A lone aspartate stands among the methionines, leucines and valines of the site considered here, a mostly helical surface on a PqqD family protein. The binder is a nanobody of 113 residues, numbered sequentially along its chain and not by an antibody scheme. All structures and binding changes described here are computational predictions, not observations.

Target sequence: MNYSKEDINKWKATHGDLFEISVEGKSCVLHKPTRQDLSYASVIKDPIKMSEVMLKQLWVAGDEEIKTNDELFMAVVAKMDEVLKVKEAEIKKL

Starting nanobody: QVQLQESGGGLVQPGGSLRLSCAASGTPLNPIRVGWYRQAPGKERELVASISLGIVIKYAESVEGRFTISRDNVKNTLYLQMNSLKPEDTAMYYCRDDYTNSWGQGTQVTVSS

Predicted structure:
Amino acid sequence: MNYSKEDINKWKATHGDLFEISVEGKSCVLHKPTRQDLSYASVIKDPIKMSEVMLKQLWVAGDEEIKTNDELFMAVVAKMDEVLKVKEAEIKKL
Amino acid sequence: QVQLQESGGGLVQPGGSLRLSCAASGTPLNPIRVGWYRQAPGKERELVASISLGIVIKYAESVEGRFTISRDNVKNTLYLQMNSLKPEDTAMYYCRDDYTNSWGQGTQVTVSS
């Protein structure tokens, strides 16, 4: 899919950082997980089902075929580590 | 709050194998992102391997092809299978639960002849 600059800017204002993942001419735009997204997905024990739920929770826009085609789904999921990274904090005693 | 305990470290010869375990208690391991880190004396901790969403696996370049991360959700345990061990793998190994920023106590792995 093609995403307009205006739409991307609007979505950034709502969600913060965005990630585009592309596979074989299909693409999607995901946002970073909120605490609610993490809490919702973390109760799911089946890794495939957890991945489906997380993709749905983070979905902003994209080719819906990614959600239904098993090969496209798995390819997109394989790239989600970067979306799920946490920032590292430093601590300093004052 | 999750509590983590590593085990399975020890002294092994170069080329040997070890399997580390990280048992979680209190709450289940967060399924979103968990991993193994290591720290050699005088060095910073470094990522060794991670699992995201239970299925997305990432390795440090220095261990790829030799180490295998896995998890058992029934036992609430994270594993690191270490094969073809080298002296440079000598370090304290820690498991981490990214969601809770929880660390274990560590287990020592020493590779020497």

Each trial mutates the incumbent, meaning the best design so far, and is judged against it.

## Trial 1: positions 33 and 53

The binder's arginine 33 changes to asparagine in CDR1, and leucine 53 to phenylalanine in CDR2. The starting design cannot be placed reliably on the target, so neither residue has known contacts. With these mutations, the binder is predicted to bind less readily, and both are dropped. The variant's placement is also uncertain, leaving the lost charge and the bulkier ring equally suspect.

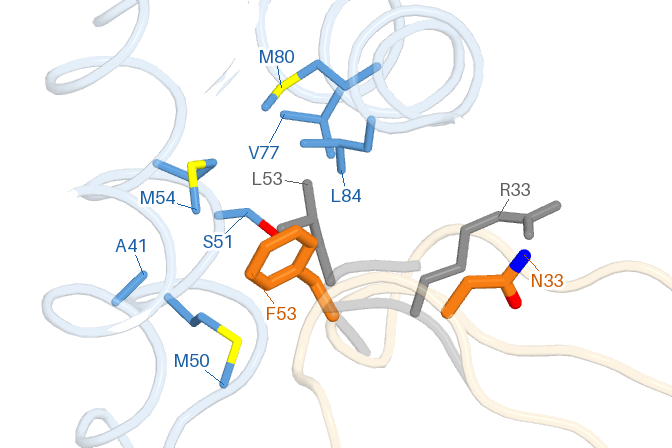
Arginine 33 to asparagine and leucine 53 to phenylalanine, with old side chains gray, new ones orange and target residues, including Met50, Met54 and Leu84, blue. Dashes in these pictures mark polar contacts in a single prediction; a bond that most other predictions lack is treated as absent in the text.

## Trial 2: positions 33 and 54

The binder's arginine 33 goes to leucine and, in CDR2, glycine 54 to serine, again with no contacts to go on. If the binder takes on this pair, its engagement is expected to be impaired, so the incumbent stays. No dependable pose emerges. Both variants lacking Arg33 fare worse, which hints that it matters, but each carries a second mutation.

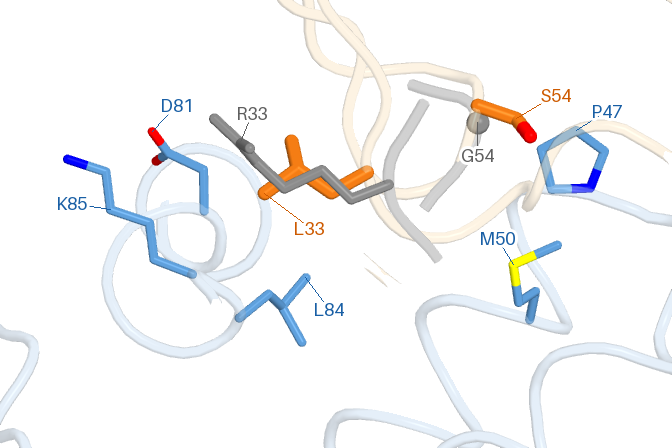
Arginine 33 to leucine and glycine 54 to serine, near the target's Pro47, Asp81 and Lys85.

## Trial 3: position 29

In CDR1, the binder's leucine 29, whose contacts are unknown, changes to tyrosine. Taken alone, this mutation is predicted to make the binder hold the target more tightly, and the variant becomes the incumbent. The complex can now be modelled with some confidence, yet Tyr29 has no consistent partner on the target. The ring may help shape the loop, but the contacts do not explain the gain.

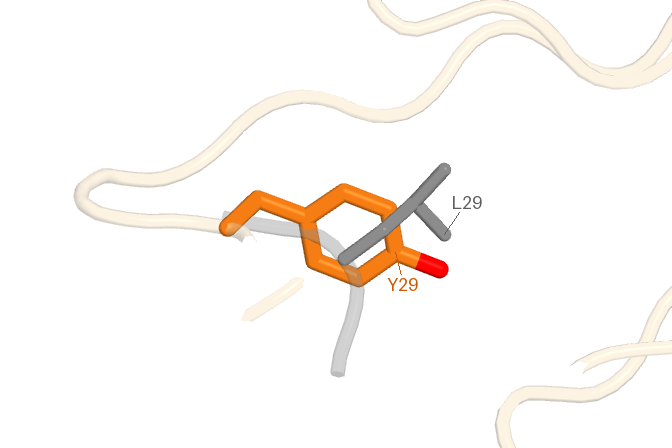
Leucine 29 to tyrosine, with no target residue near enough to draw.

## Trial 4: position 28

Next door, the binder's proline 28, which makes no lasting contact with the target, changes to threonine. The variant is expected to bind about as well as the incumbent and is not adopted. Thr28 also stays clear of the target, and proline's rigidity seems dispensable here.

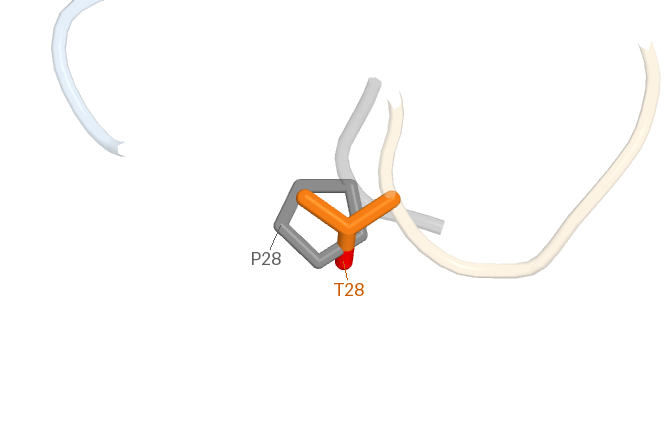
Proline 28 to threonine, with no target residue within drawing range.

## Trial 5: position 53

The binder's leucine 53 changes to serine. The leucine nestles against the target's Met50, Ser51, Met54, Met80 and Leu84, a largely nonpolar helical patch. After this mutation, the complex is expected to form far less readily, and leucine stays. The model no longer settles on a binding arrangement. A small, polar serine probably leaves the patch unfilled and gives up the benefit of burying a hydrocarbon side chain.

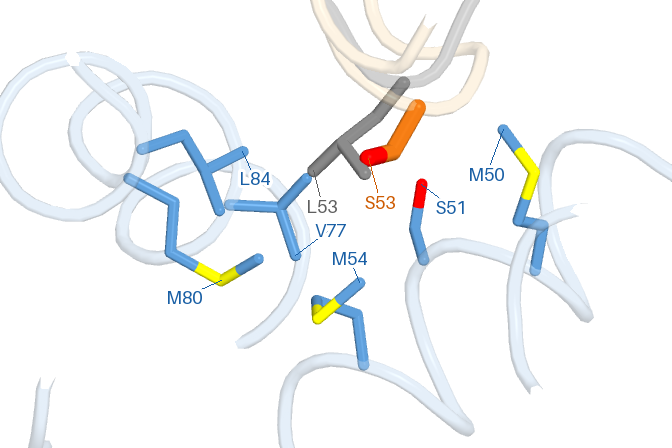
Leucine 53 to serine, among the target's Met50, Ser51, Met54, Met80 and Leu84.

## Trial 6: positions 30 and 53

Consider the binder's asparagine 30 to leucine, together with leucine 53 to valine. Asn30, in CDR1, lies against the target's Lys45, while Leu53 occupies the methionine-rich patch. The pair is predicted to hurt binding badly and is discarded. The variant has no trustworthy pose. Valine may be too short for the patch, and leucine lacks asparagine's hydrogen-bonding amide, but the two effects cannot be separated.

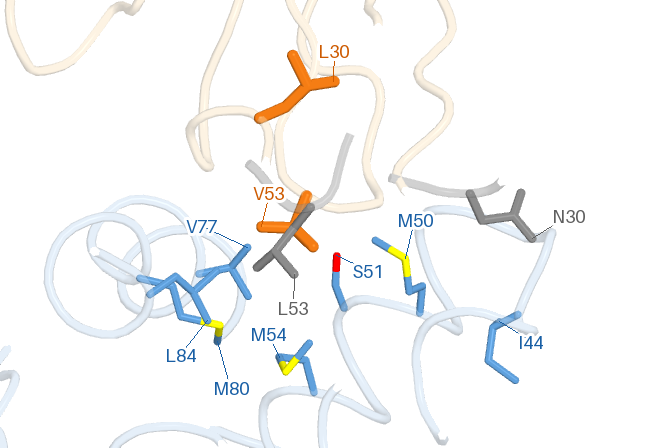
Asparagine 30 to leucine and leucine 53 to valine, near the target's Ile44, Met50, Met54 and Leu84.

## Trial 7: position 52

In CDR2, the binder's serine 52, which hydrogen-bonds to the target's Asp81, changes to glycine. The binder is now predicted to bind much less readily, so serine stays. Its position on the target becomes uncertain. Glycine removes the hydroxyl and also loosens the backbone just before the binder's Leu53, and either could contribute.

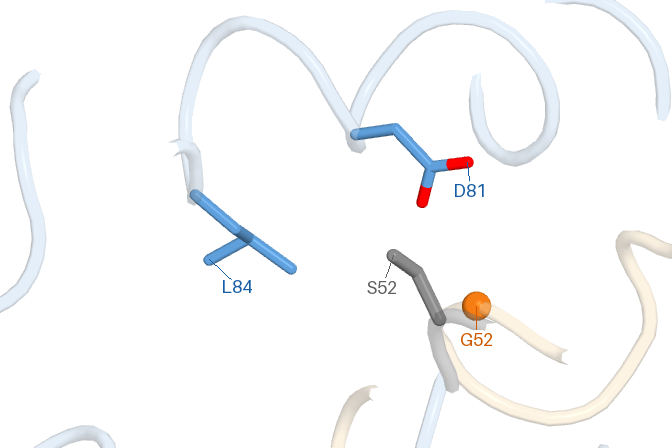
Serine 52 to glycine, beside the target's Asp81 and Leu84.

## Trial 8: positions 30 and 32

Within CDR1, the binder's asparagine 30 changes to tryptophan and isoleucine 32 to glutamate. Asn30 touches the target's Lys45, and Ile32 sits against its Leu38, Ser42, Met54 and Leu84. With this pair, engagement is expected to be severely impaired, and the incumbent stands. No reliable complex is modelled. Burying a carboxylate among nonpolar side chains is a plausible cost, though the bulky tryptophan could also be responsible.

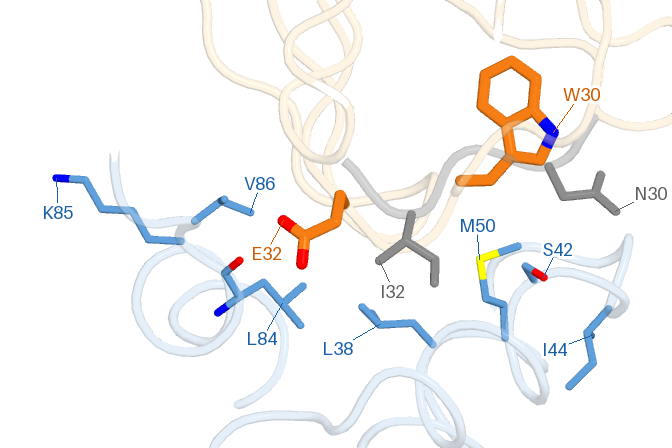
Asparagine 30 to tryptophan and isoleucine 32 to glutamate, near the target's Leu38, Ser42, Ile44 and Leu84.

## Trial 9: position 55

The binder's isoleucine 55, a CDR2 residue resting on the target's Pro47, changes to asparagine. This variant is computed to bind far less tightly than the incumbent and is set aside. It cannot be positioned with confidence. Asparagine is similar in size but polar, which suggests that the surface around the proline ring prefers a hydrophobic partner.

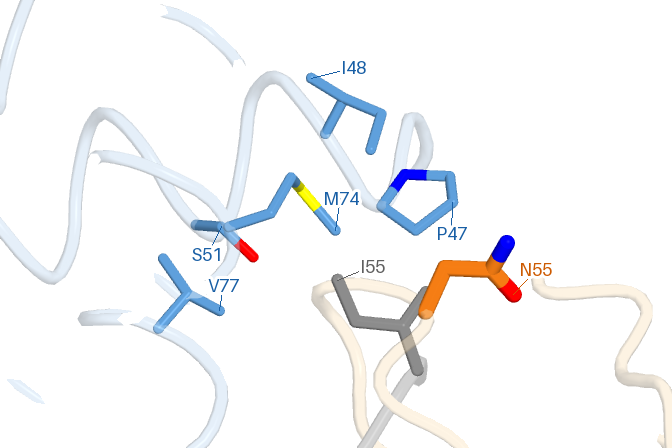
Isoleucine 55 to asparagine, near the target's Pro47, Ile48, Met74 and Val77.

## Trial 10: position 58

The binder's lysine 58, which leans on the target's Asp81 from CDR2, changes to arginine. The variant is predicted to bind about as avidly as the incumbent, which keeps its place. Arg58 still touches Asp81 and adds a hydrogen bond to the backbone of the target's Ala78, but it also approaches the target's positively charged Lys79. The new bond and the repulsion may cancel.

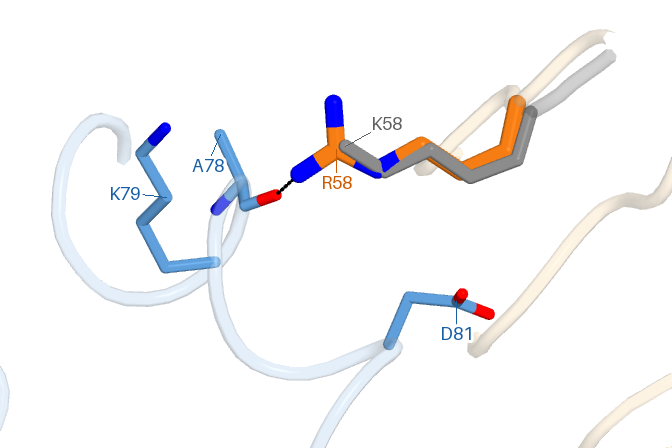
Lysine 58 to arginine, beside the target's Ala78, Lys79 and Asp81.

## Trial 11: positions 34 and 98

The binder's valine 34 changes to methionine in CDR1, and aspartate 98 to valine in CDR3. Val34 has no regular contact with the target, while Asp98 lies against the target's Val86. With both mutations, the complex is expected to form more readily, and this variant becomes the incumbent.

Met34 likewise makes no regular contact, and Val98 still meets Val86. Elsewhere, the binder's Ile32 gains the target's Ala41 and Met50, and its Val56 reaches Asp81. The binder's Ser52 loses its hydrogen bond to Asp81, so that bond appears not to be essential. A nonpolar partner should suit Val86 better than a carboxylate, but Met34 could be adjusting the loops from within, and neither mutation can take the credit alone.

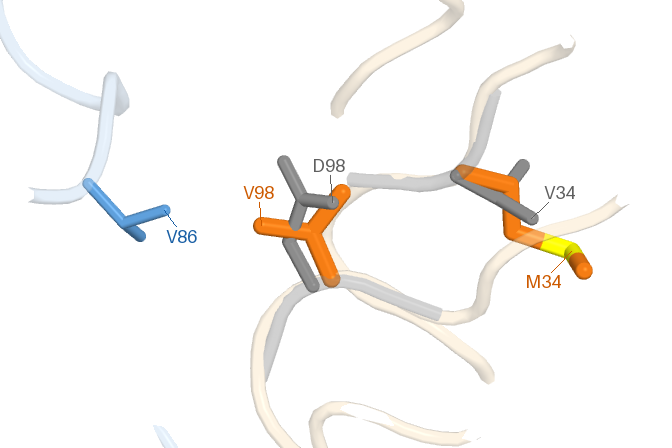
Valine 34 to methionine and aspartate 98 to valine, with the target's Val86.

## Trial 12: positions 29 and 54

Now take the binder's tyrosine 29 to phenylalanine, with glycine 54 to arginine. In the current incumbent, Tyr29 lies on the target's Ser42 and Val43, and Gly54 just grazes its Pro47. The pair is predicted to hurt binding severely and is rejected. No convincing pose remains. A long arginine may not fit where glycine sits, although the missing tyrosine hydroxyl cannot be ruled out.

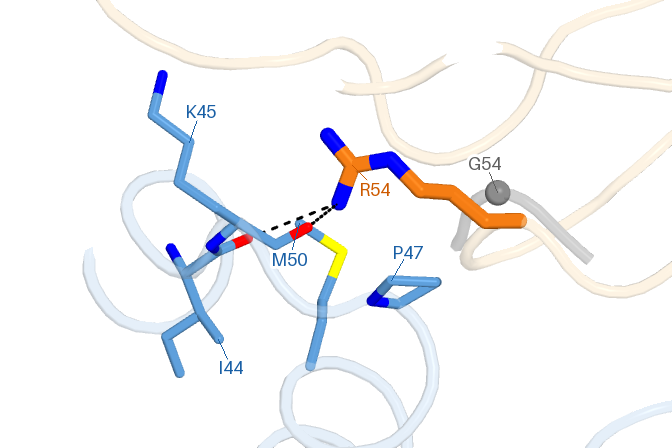
Glycine 54 to arginine, near the target's Ile44, Lys45, Pro47 and Met50.

## Trial 13: positions 29 and 98

The binder's tyrosine 29 returns to leucine, and valine 98 changes to glutamate. Tyr29 covers the target's Ser42 and Val43, and Val98 touches its Val86. So altered, the binder is predicted to bind far less readily, and the incumbent holds. The binding arrangement is again unresolved. Reversing a helpful mutation probably costs something, and glutamate may suit Val86 poorly, though an earlier incumbent did hold its pose with aspartate there.

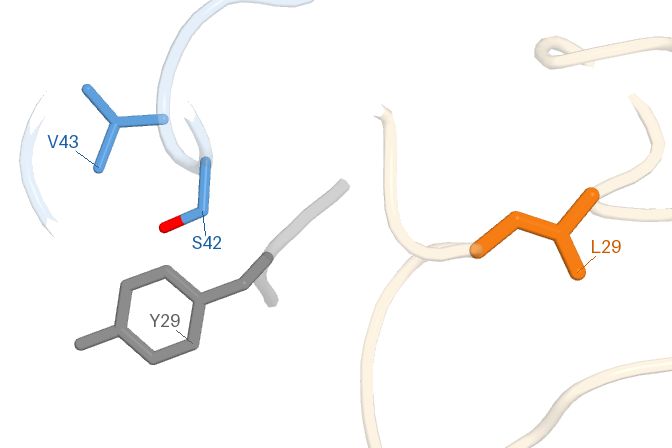
Tyrosine 29 to leucine, with the variant laid onto the earlier design's pose beside the target's Ser42 and Val43.

## Trial 14: position 32

The binder's isoleucine 32 changes to threonine. The isoleucine now fits against the target's Leu38, Ala41, Ser42, Met50 and Met54. If the binder takes on this mutation, its engagement is expected to be greatly impaired, so isoleucine stays. The variant cannot be placed reliably. Threonine keeps the branched shape but is shorter and carries a hydroxyl, suggesting that this hollow needs a full, nonpolar filling.

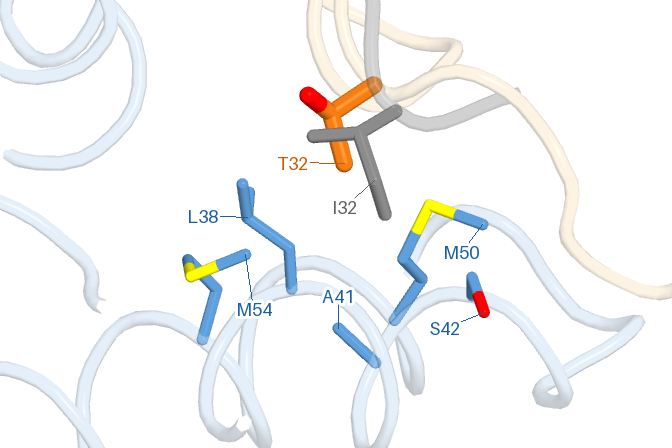
Isoleucine 32 to threonine, among the target's Leu38, Ala41, Ser42, Met50 and Met54.

## Trial 15: position 99

In CDR3, the binder's tyrosine 99 changes to isoleucine. The tyrosine touches the target's Leu38 and Val86 and hydrogen-bonds to the backbone of its Leu84. This variant is predicted to bind less tightly than the incumbent and is not kept.

Ile99 retains only Leu38. The binder's Arg33 and Val56 lose the target's Lys85 and Asp81, respectively, while its Ser52 regains the bond to Asp81 and its Ile55 returns to Pro47. Isoleucine probably lacks the reach, as well as the hydroxyl, to replace tyrosine.

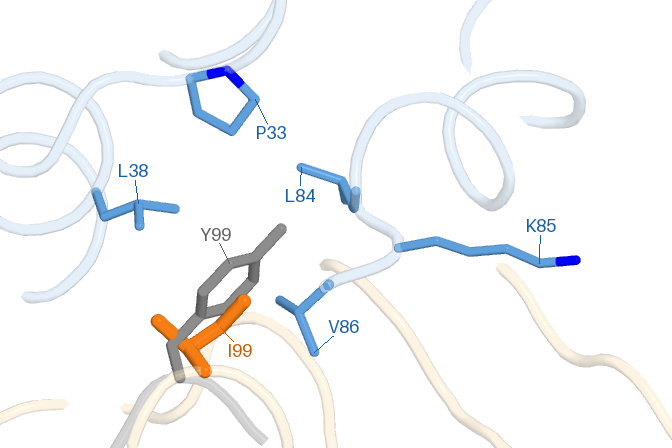
Tyrosine 99 to isoleucine, near the target's Leu38, Leu84, Lys85 and Val86.

## Trial 16: positions 32 and 99

The binder's isoleucine 32 changes to leucine and tyrosine 99 to phenylalanine. Ile32 fills the hollow between the target's Leu38 and Met54, and Tyr99 spans its Leu38 and Val86 while bonding to the Leu84 backbone. The variant is expected to bind far less avidly than the incumbent, and both mutations are dropped.

Leu32 keeps its other neighbors but loses Met54. Phe99 touches Leu38, Leu84 and Val86 without the hydrogen bond. The binder's Asn30 and Arg33 both come away from the target, as does its Val56. Exact shape and the hydroxyl may both matter, but their shares are unknown.

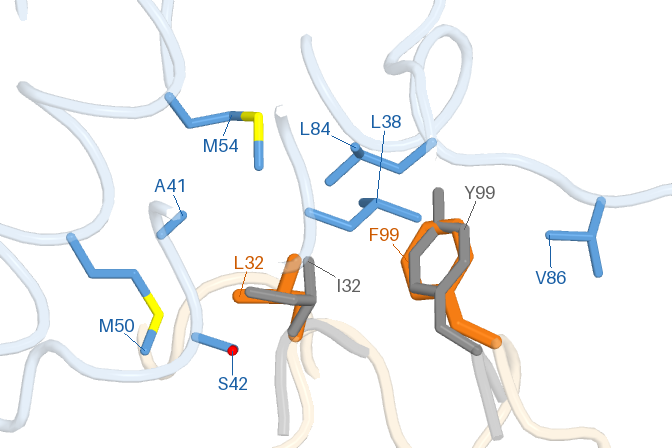
Isoleucine 32 to leucine and tyrosine 99 to phenylalanine, near the target's Leu38, Met54, Leu84 and Val86.

## Trial 17: position 50

In CDR2, the binder's serine 50, which only brushes the target's Asp81, changes to isoleucine. With this mutation, the complex is predicted to form more readily, and the variant becomes the incumbent. Ile50 makes equally faint contact with Asp81, so the contacts offer no explanation. Better packing within the nanobody is one possibility.

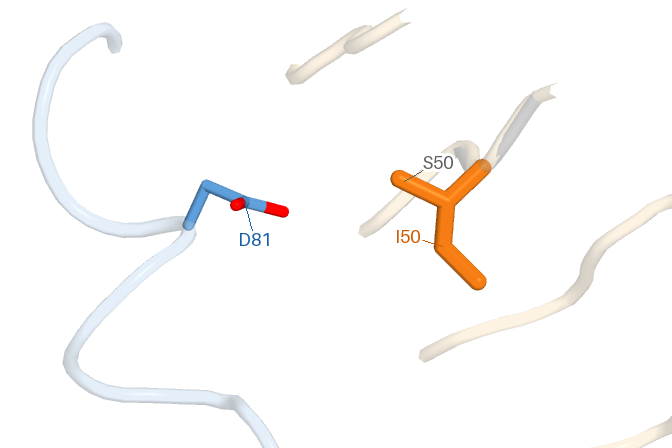
Serine 50 to isoleucine, beside the target's Asp81.

## The final design

The best design overall combines leucine 29 to tyrosine, valine 34 to methionine, serine 50 to isoleucine and aspartate 98 to valine. It is predicted to bind far better than the starting nanobody, with moderate confidence in the modelled interface.

Final nanobody: QVQLQESGGGLVQPGGSLRLSCAASGTPYNPIRMGWYRQAPGKERELVAIISLGIVIKYAESVEGRFTISRDNVKNTLYLQMNSLKPEDTAMYYCRDVYTNSWGQGTQVTVSS

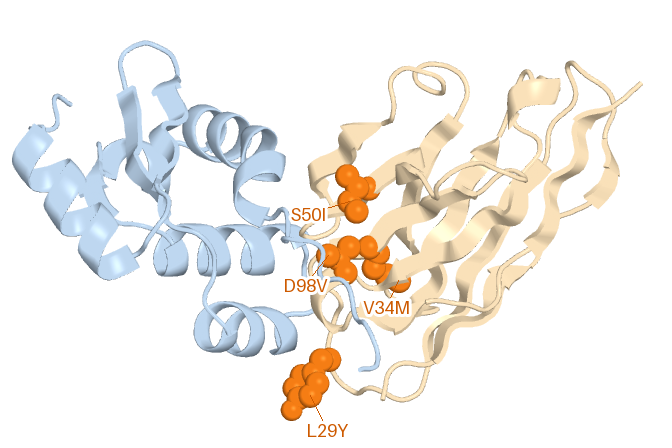
The whole final complex, with the target pale blue, the binder pale orange and side chains that differ from the start as orange spheres.

## What the target wants

The predictions favor a hydrophobic center, with the binder's Ile32 and Leu53 sharing the target's Met50 and Met54, and a nonpolar Ile55 alongside, now on the target's Val77. They favor tyrosine at binder position 29, over the target's Ser42 and Val43, and at 99, where it can bond to the target's Leu84 backbone. Isoleucine at 50 and the pairing of Met34 with Val98 are also preferred, though they add little direct contact.

Polar contacts surround this center in the final model. The binder's Asn30 hydrogen-bonds to the backbone of the target's Ser42 and Ile44, and its Arg33 and Arg96 form salt bridges with the target's Asp81 and Glu88, respectively. None of these is tested alone. Binder position 28 appears to tolerate threonine, and 58 arginine.

The predictions disfavor small or polar replacements at binder positions 32, 53 and 55, glycine at 52, and isoleucine at 99. Replacing the binder's Asn30, Arg33 or Gly54 also looks risky, although that evidence comes only from paired mutations.